# Pairing a minibinder with a strand of an ASCH domain-containing protein

This site poses a mixed chemical problem: an exposed strand offers backbone hydrogen bonds, while the side chains around it range from oily to charged. A binder has to accommodate both kinds at close quarters.

The target, an ASCH domain-containing protein: MSAHAIFDLAPLGSIVSWSDATPQPPERHKKKLSAWKTRNSQGRLIRKHGERTTGSYVARPDFTIHEGDFGGNGTIIVRIHRTFSVDSELIFNVLERPRTGSVRIFDRAGEYAELVHLAEDREAAEAWLKRHGYPNAVLDEVTANEVAADVIEGRAAA

The starting 66-residue minibinder: QVIRVRLFIGDYKIEVLANASVSDDEIERAAREPLRVRFGLDDREVELILRELRERRRRTLHARRR

Structure prediction before any mutation:
């Protein structure tokens, strides 16, 4: 799939991969492998930003993928994100979509909200929030209607 | 109160979230390995980023005490 297709079609909370279609270097080549992984990796889609105008500059739509959380016993979280323009020439795939009944947890309401967690259900989401300080969090449940609409739009073979 | 500090390395955004009561040393210990392994950074590069992280967090904490 193109980057533009990810922006248009992939729901927030999906697991998305990206690739430049080159083979993985040997693991013994640490620096080369790390550079290759910047072009060939996966993560969770956490934010989409539409086209924006700032003065005479028009920012193209983009999306952000959370590649991983590190460290922390639940009180320290190091989050690593990557942002892609819809004009990216990388090859994308949707590896997994959010399941019905899953709950998206956003750090805030509005345009600049980012998905900080995808919980199995509302009970799990509320428990997660007690352990992680997001005072402005907004919950958004993945409904059966949302999932059914995705199947109808031909996303089953992604 | 969770304090969020944002840093950028190339095309990556790194967010460090920790309760205001957590010490700088604990945060640096938690962040060191992800920085080294994920970005292939040497010890000097890691220490420079950790120093920036400490400064940004100190400014944020100071601002909130007002």
């Amino acid at each position: 799939m193109s980057a533009h297709a990810i922006f248009d079609l992939a729901p927030l909370g999906s697991i998305v991969s990206w690739s430049d279609a080159t083979p993985q270097p040997p693991e013994r080549h640490k620096k080369k492998l790390s550079a290759w992984k910047t072009r060939n990796s996966q993560g969770r889609l956490i934010r989409k930003h539409g086209e924006r105008t700032t003065g005479s500059y028009v920012a193209r739509p983009d999306f952000t993928i959370h590649e991983g959380d590190f460290g922390g016993n639940g009180t320290i979280i190091v989050r690593i994100h990557r942002t892609f323009s819809v004009d990216s020439e990388l090859i994308f795939n949707v590896l997994e979509r959010p399941r019905t009944g899953s709950v998206r947890i956003f750090d805030r309401a509005g345009e600049y909200a980012e998905l900080v967690h995808l919980a199995e259900d509302r009970e799990a989401a509320e428990a997660w929030l007690k352990r992680h300080g997001y005072p402005n969090a907004v919950l958004d449940e993945v409904t059966a209607n949302e999932v059914a609409a995705d199947v109808i739009e031909g996303r089953a073979a992604a | 109160q969770v304090i969020r500090v944002r840093l950028f390395i190339g095309d990556y955004k790194i967010e460090v979230l920790a309760n205001a009561s957590v010490s700088d040393d604990e945060i640096e210990r938690a962040a060191r390995e992800p920085l080294r392994v994920r970005f292939g950074l040497d010890d000097r590069e890691v220490e420079l980023i950790l120093r920036e992280l400490r400064e940004r967090r100190r400014r944020t904490l100071h601002a909130r005490r007002r």

The binder's second strand pairs with the target from Ile77 to His81, and its first helix lies against target Phe70, Ile76 and Ile80. All structures and binding outcomes here are computed, not measured. Mutations are always in the binder, and each candidate is built on and compared with the best design so far.

## Leu17Met, Ala18Val and Glu45Asp

How does this candidate stack up against the starting design?

Result: Behind it in predicted binding. On the second strand, Met17 keeps leucine's backbone bond to target Ile77 and contact with Arg79, and adds packing against Ile77. Loop residue 18 still rests on target Ile76, and position 45, in the second helix, makes no lasting contact. These contacts do not explain the decline.

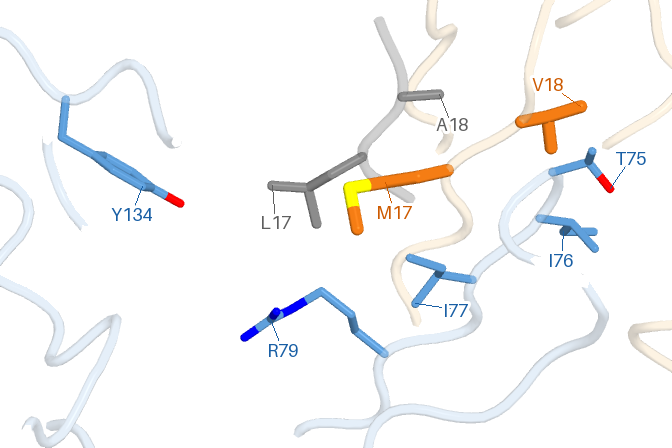
Leu17Met and Ala18Val near target Ile76, Ile77 and Arg79, with old side chains gray, new ones orange and target residues blue. In every panel, a dashed line is a polar contact in that particular model; only those that persist from model to model count as bonds in the text.

## Ala18Glu and Glu26Asp

Is this pair deleterious to binding?

Result: Yes, it is predicted to be. Ala18 sits against target Ile76, whereas glutamate only grazes Thr75, and binder Glu15 loses its packing on target His81. Position 26, in the first helix, brushes target Ile76 either way. A charge may suit that oily spot poorly, though neither mutation is tested alone.

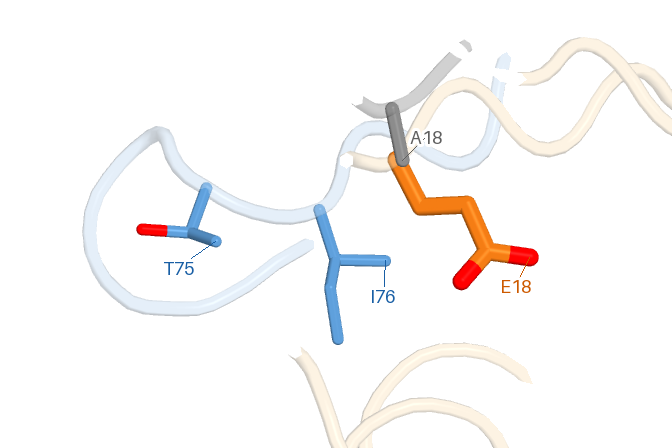
Ala18Glu beside target Thr75 and Ile76.

## Arg38Val

Is Arg38Val predicted to strengthen or weaken binding?

Result: Neither; it stays about the same. This first-helix position gives up a salt bridge to target Glu67, keeps its contacts with Ser34 and Ile80, and gains Phe70. The added hydrophobic packing may offset the lost charge pair.

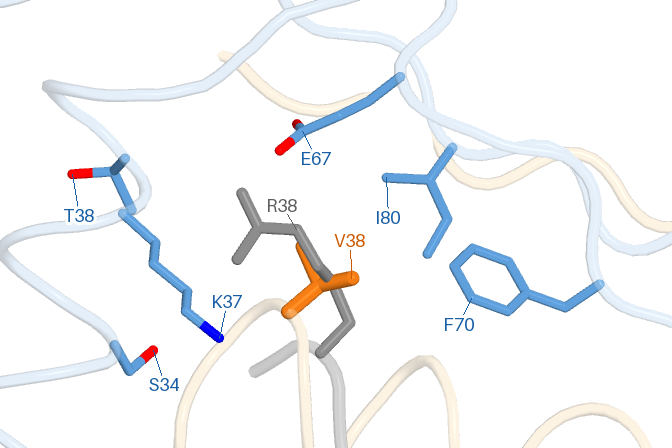
Arg38Val among target Ser34, Glu67, Phe70 and Ile80.

## Ile14Lys and Ala31Leu

Do these mutations improve, impair or maintain binding?

Result: They likely impair it severely, and no reliable bound structure emerges. Beforehand, second-strand Ile14 lightly touches target Val78, Arg79 and Ile80, and first-helix Ala31 just reaches Val78. A charge or extra bulk here could disturb the binder's core or its fit to the target.

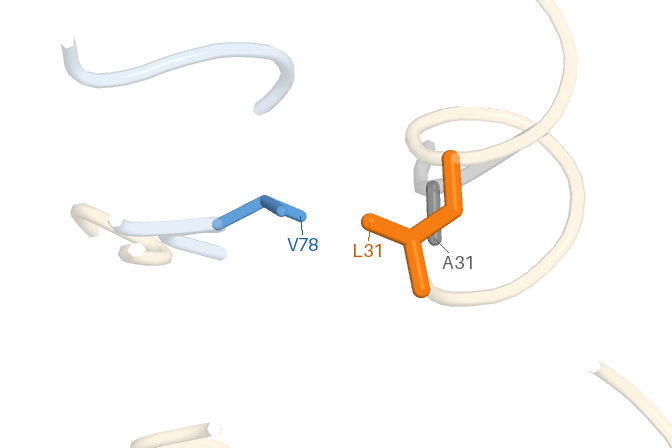
Ala31Leu near target Val78, with the candidate overlaid on the earlier design's pose.

## Tyr12Trp

How would Tyr12Trp change the interaction?

Result: It likely wouldn't. On the second strand, tryptophan retains tyrosine's packing against target Thr38, Ile80 and Arg82 and also reaches Glu67. At target His81, binder Lys13 gains a hydrogen bond while Glu15 loses contact. The larger ring seems to fit without adding much.

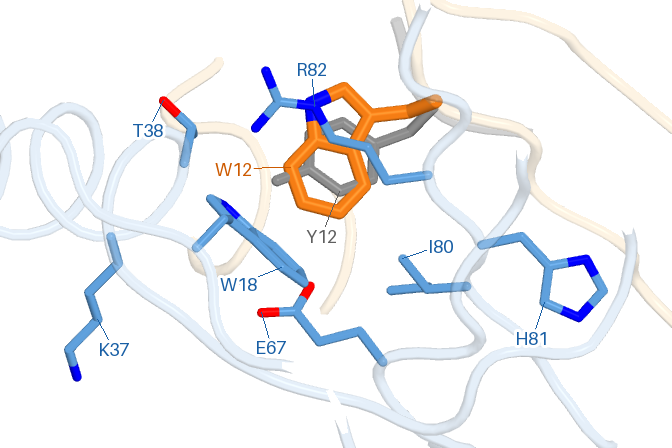
Tyr12Trp with target Thr38, Glu67, Ile80 and Arg82.

## Lys13Gln

Does Lys13Gln damage binding?

Result: It doesn't; predicted binding is stable. This second-strand residue keeps its backbone bond to target His81 but loses packing there, along with a salt bridge to Glu114 and an unfavorable approach to Arg47. Binder Arg6 takes over both charge interactions, which may compensate, while Ala18 slips off target Ile76.

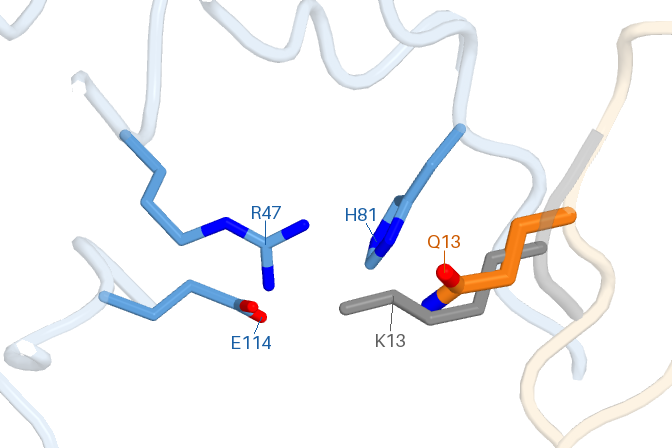
Lys13Gln near target Arg47, His81 and Glu114.

## Arg38Phe and Gly40Trp

How does this candidate compare with the best design so far?

Result: Roughly level in predicted binding. Phe38 packs against target Glu67, Phe70 and Ile80 but lacks arginine's salt bridge and its bond to Ser34. In the following loop, Trp40 covers target Lys31 and Ser34, which glycine hardly reaches. Binder Phe39 leaves target Ile80, so gains and losses may cancel.

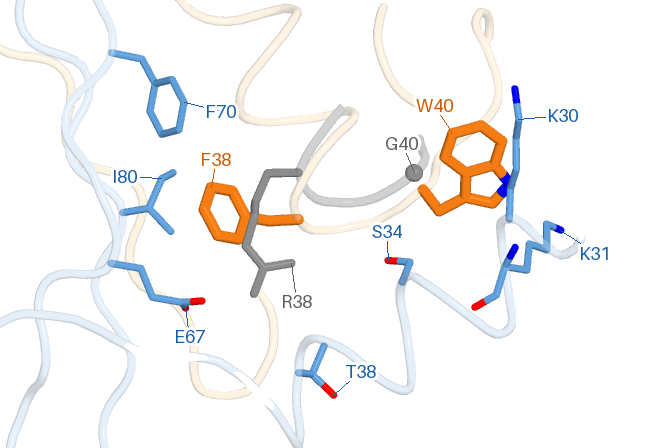
Arg38Phe and Gly40Trp with target Lys31, Ser34, Glu67, Phe70 and Ile80.

## Arg4Trp and Ile14Asp

Are these mutations deleterious to binding?

Result: Yes, strongly so in the prediction, which yields no trustworthy pose. The first strand loses Arg4, which pairs with target Asp107 and lies near Arg108. Position 14 again receives a charge beside the target strand, making it a suspect, although tryptophan could contribute.

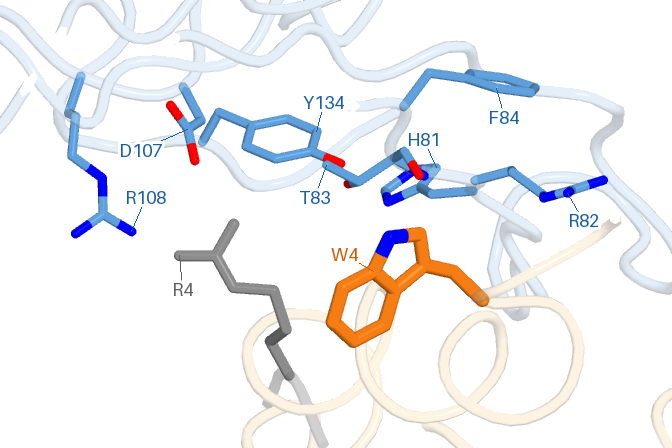
Arg4Trp overlaid on the earlier design's pose, near target Asp107, Arg108 and Tyr134.

## Val2Ile, Asp11Ser and Ala31Gly

Is this trio predicted to strengthen or weaken binding?

Result: Predicted to weaken it. In the loop before the second strand, Ser11 hydrogen-bonds to target Arg82 and Thr83, which aspartate only skims. Position 2 stays clear of the target, Gly31 remains marginal, and binder Glu15 loses packing on target His81. Glycine may loosen the first helix, but its effect is not isolated.

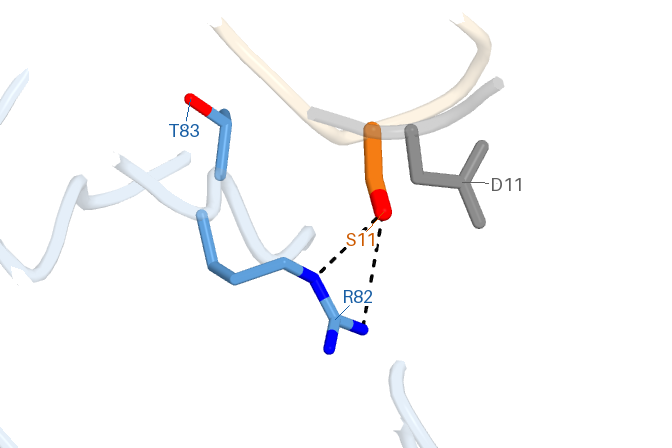
Asp11Ser beside target Arg82 and Thr83.

## Val2Ile

Does Val2Ile alone improve, impair or maintain binding?

Result: It likely maintains it. Neither side chain at this N-terminal position holds a contact with the target. The previous candidate's decline therefore probably comes from Asp11Ser, Ala31Gly or both.

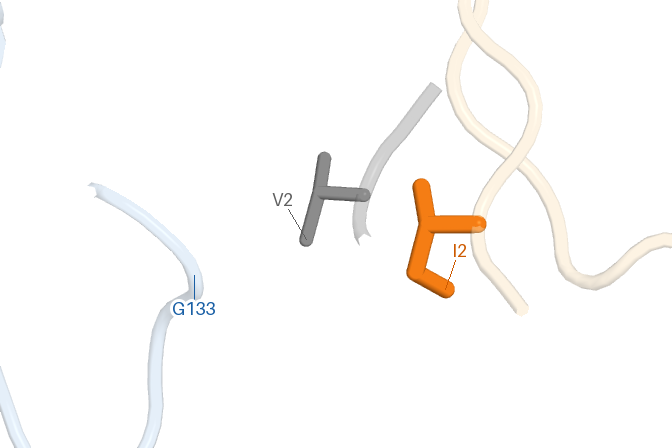
Val2Ile near target Gly133.

## Tyr12Phe

How would Tyr12Phe affect the interaction?

Result: It likely wouldn't change it. Phenylalanine lies against target Thr38, Ile80 and Arg82 just as tyrosine does. Together with the tryptophan candidate, this suggests that the ring matters more than the hydroxyl.

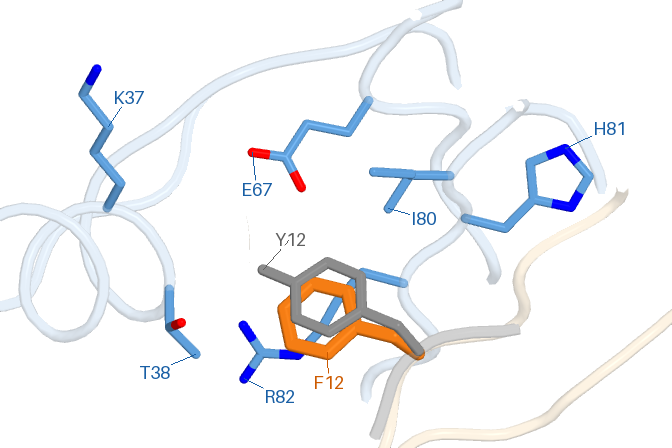
Tyr12Phe with target Thr38, Ile80 and Arg82.

## Lys13Arg

Does Lys13Arg damage binding?

Result: It doesn't; predicted binding improves. Arginine preserves lysine's contacts with target His81 and Glu114, still sits near Arg47, and adds a hydrogen bond involving the backbone at His81. Binder Ile27 also settles against target Ile76. Since uncharged glutamine does as well as lysine, arginine's reach and hydrogen bonding probably matter more than charge alone. Lys13Arg is carried forward.

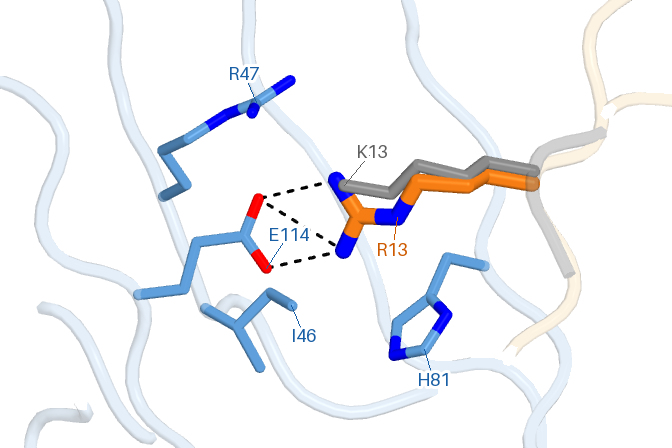
Lys13Arg among target Arg47, His81 and Glu114.

## Ile27Val and Pro34Ala

How does this candidate stack up against the Lys13Arg design?

Result: Ahead of it in predicted binding. Both positions lie in the first helix. Residue 27 shifts from target Ile76 to Ile77, and residue 34 stays on Phe70. Binder Leu17 moves from target Arg79 to Ile77 and binder Arg38 gains Phe70, though Arg13 loses its extra hydrogen bond. Trimming a side chain and removing a helical proline may let the helix seat better. Both mutations are kept, with the credit undivided.

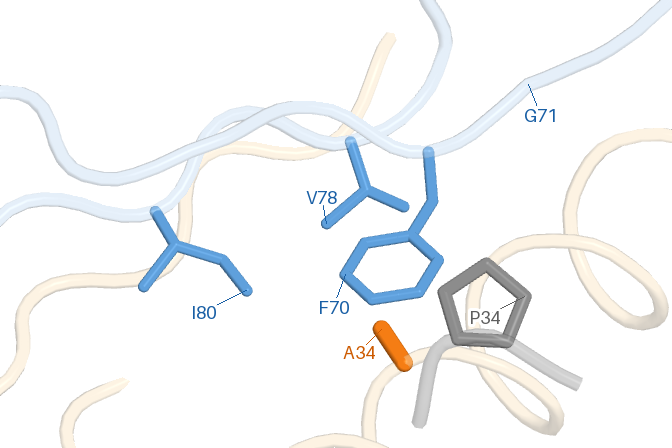
Pro34Ala beside target Phe70, Val78 and Ile80.

## Gln1Asp, Leu17Pro and Arg38Met

Is this combination deleterious to binding?

Result: Yes, the predicted loss is large. Proline has no amide hydrogen to donate, and position 17 loses its backbone bond to target Ile77. Met38 retains hydrophobic packing but drops arginine's polar links to target Ser34, Lys37, Thr38 and Glu67. Terminal residue 1 stays on target Pro135. Broken strand pairing is a plausible cause, though not an isolated one.

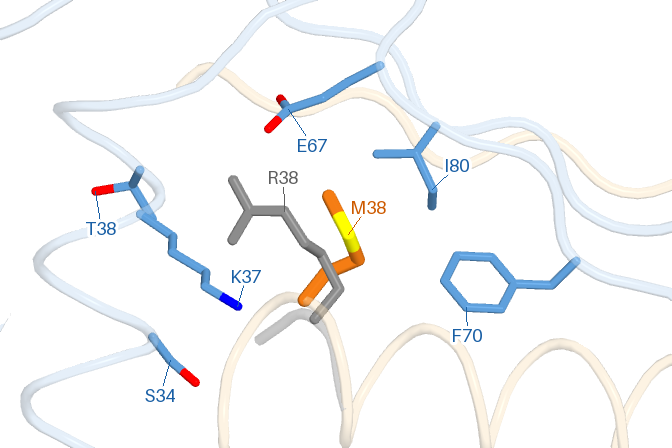
Arg38Met with target Ser34, Lys37, Thr38, Glu67, Phe70 and Ile80.

## Arg4Tyr and Arg38Ile

Is this pair predicted to strengthen or weaken binding?

Result: Predicted to weaken it. Arg4 by now bonds to the backbone of target Ile76 and Ile77 and lies against Arg79, whereas Tyr4 holds no lasting contact. Ile38 keeps only target Ile80, giving up Phe70 and all of arginine's polar partners. Either loss could be responsible.

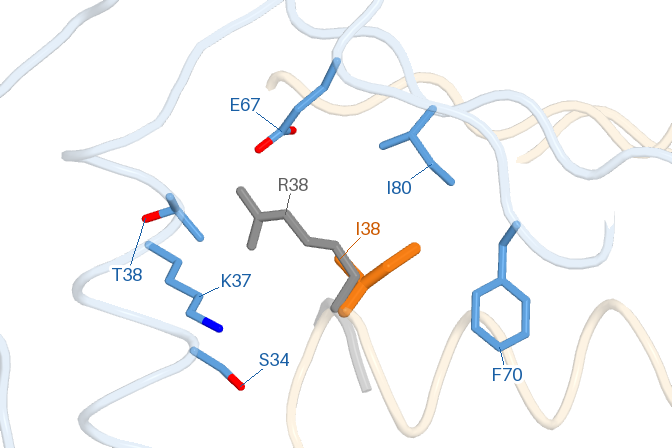
Arg38Ile among target Lys37, Glu67, Phe70 and Ile80.

## Val2Thr, Arg4Tyr and Ile14Val

Do these mutations improve, impair or maintain binding?

Result: They likely improve it. Thr2 keeps the backbone bond that valine now makes with target Gly133, adds another hydrogen bond there and packs against Tyr134, a plausible use of its hydroxyl. Tyr4 lacks arginine's hydrogen bonds but rests on target Arg79. Val14 remains hydrophobic and at the fringe of contact. All three are carried forward; none earns individual credit, and Arg4Tyr also appears in the weaker preceding candidate.

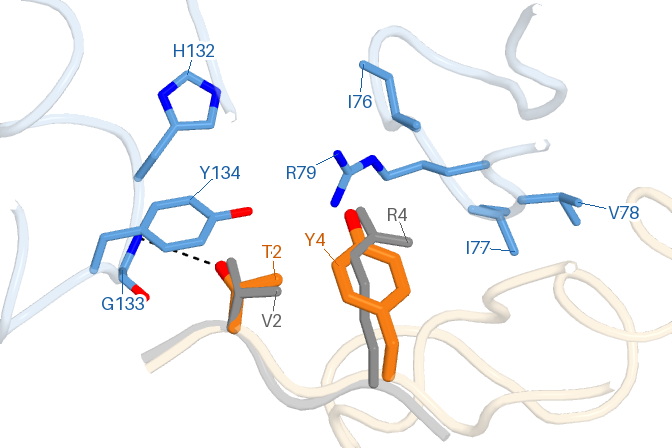
Arg4Tyr and Val2Thr near target Ile77, Arg79, Gly133 and Tyr134.

## Asp25Ala, Arg38Ile and Arg65Ala

How would these mutations change the interaction?

Result: They are expected to weaken it greatly. Ile38 touches target Phe70 and Ile80 but loses arginine's links to Ser34, Lys37 and Glu67. The binder's N-terminus also lets go of target Gly133 and Pro135. Positions 25 and 65, in the first and second helices, make no sustained target contact, so any effect of theirs is probably indirect.

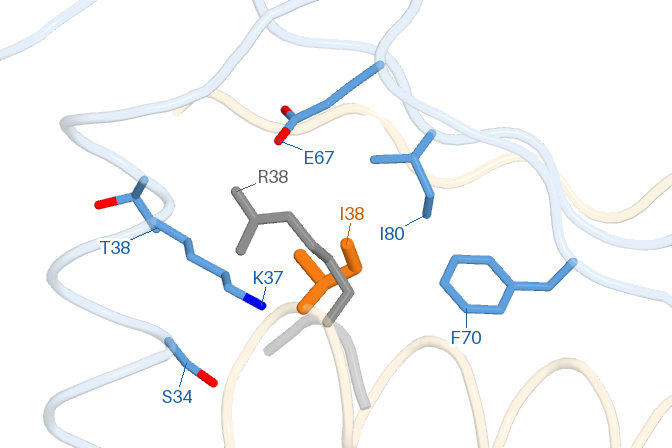
Arg38Ile with target Ser34, Lys37, Glu67, Phe70 and Ile80.

## What this target asks of a binder

The best design overall carries Val2Thr, Arg4Tyr, Lys13Arg, Ile14Val, Ile27Val and Pro34Ala. It has a confidently modelled interface and is predicted to bind far better than the start.

Its sequence: QTIYVRLFIGDYRVEVLANASVSDDEVERAAREALRVRFGLDDREVELILRELRERRRRTLHARRR

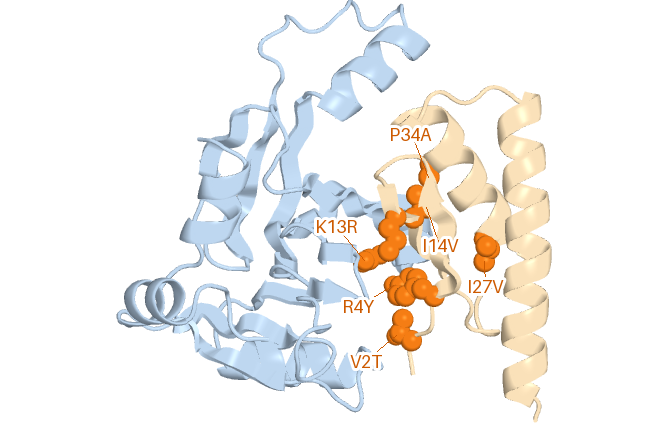
The final complex, with the target pale blue, the binder pale orange and side chains that differ from the start as orange spheres.

The predictions favor unbroken backbone pairing from binder positions 11, 13, 15 and 17 to target Thr83, His81, Arg79 and Ile77. Along that strand, they favor arginine at 13, toward target Glu114, and accept any of the aromatics tried at 12. Modest hydrophobic side chains at binder 17, 22, 27 and 30 gather around target Ile77, while Ala34 and Val37 meet target Phe70. At the N-terminus, binder Thr2 and Tyr4 do well in combination with Val14.

Arginine is the safest choice at binder 38, where it combines packing on target Phe70 and Ile80 with a salt bridge to Glu67. Valine and phenylalanine are tolerated in the starting design, but later candidates that replace it all fare worse. The predictions also caution against charge at binder 14 or 18, proline at 17, and leucine or glycine at 31, although each of these is seen only alongside other mutations.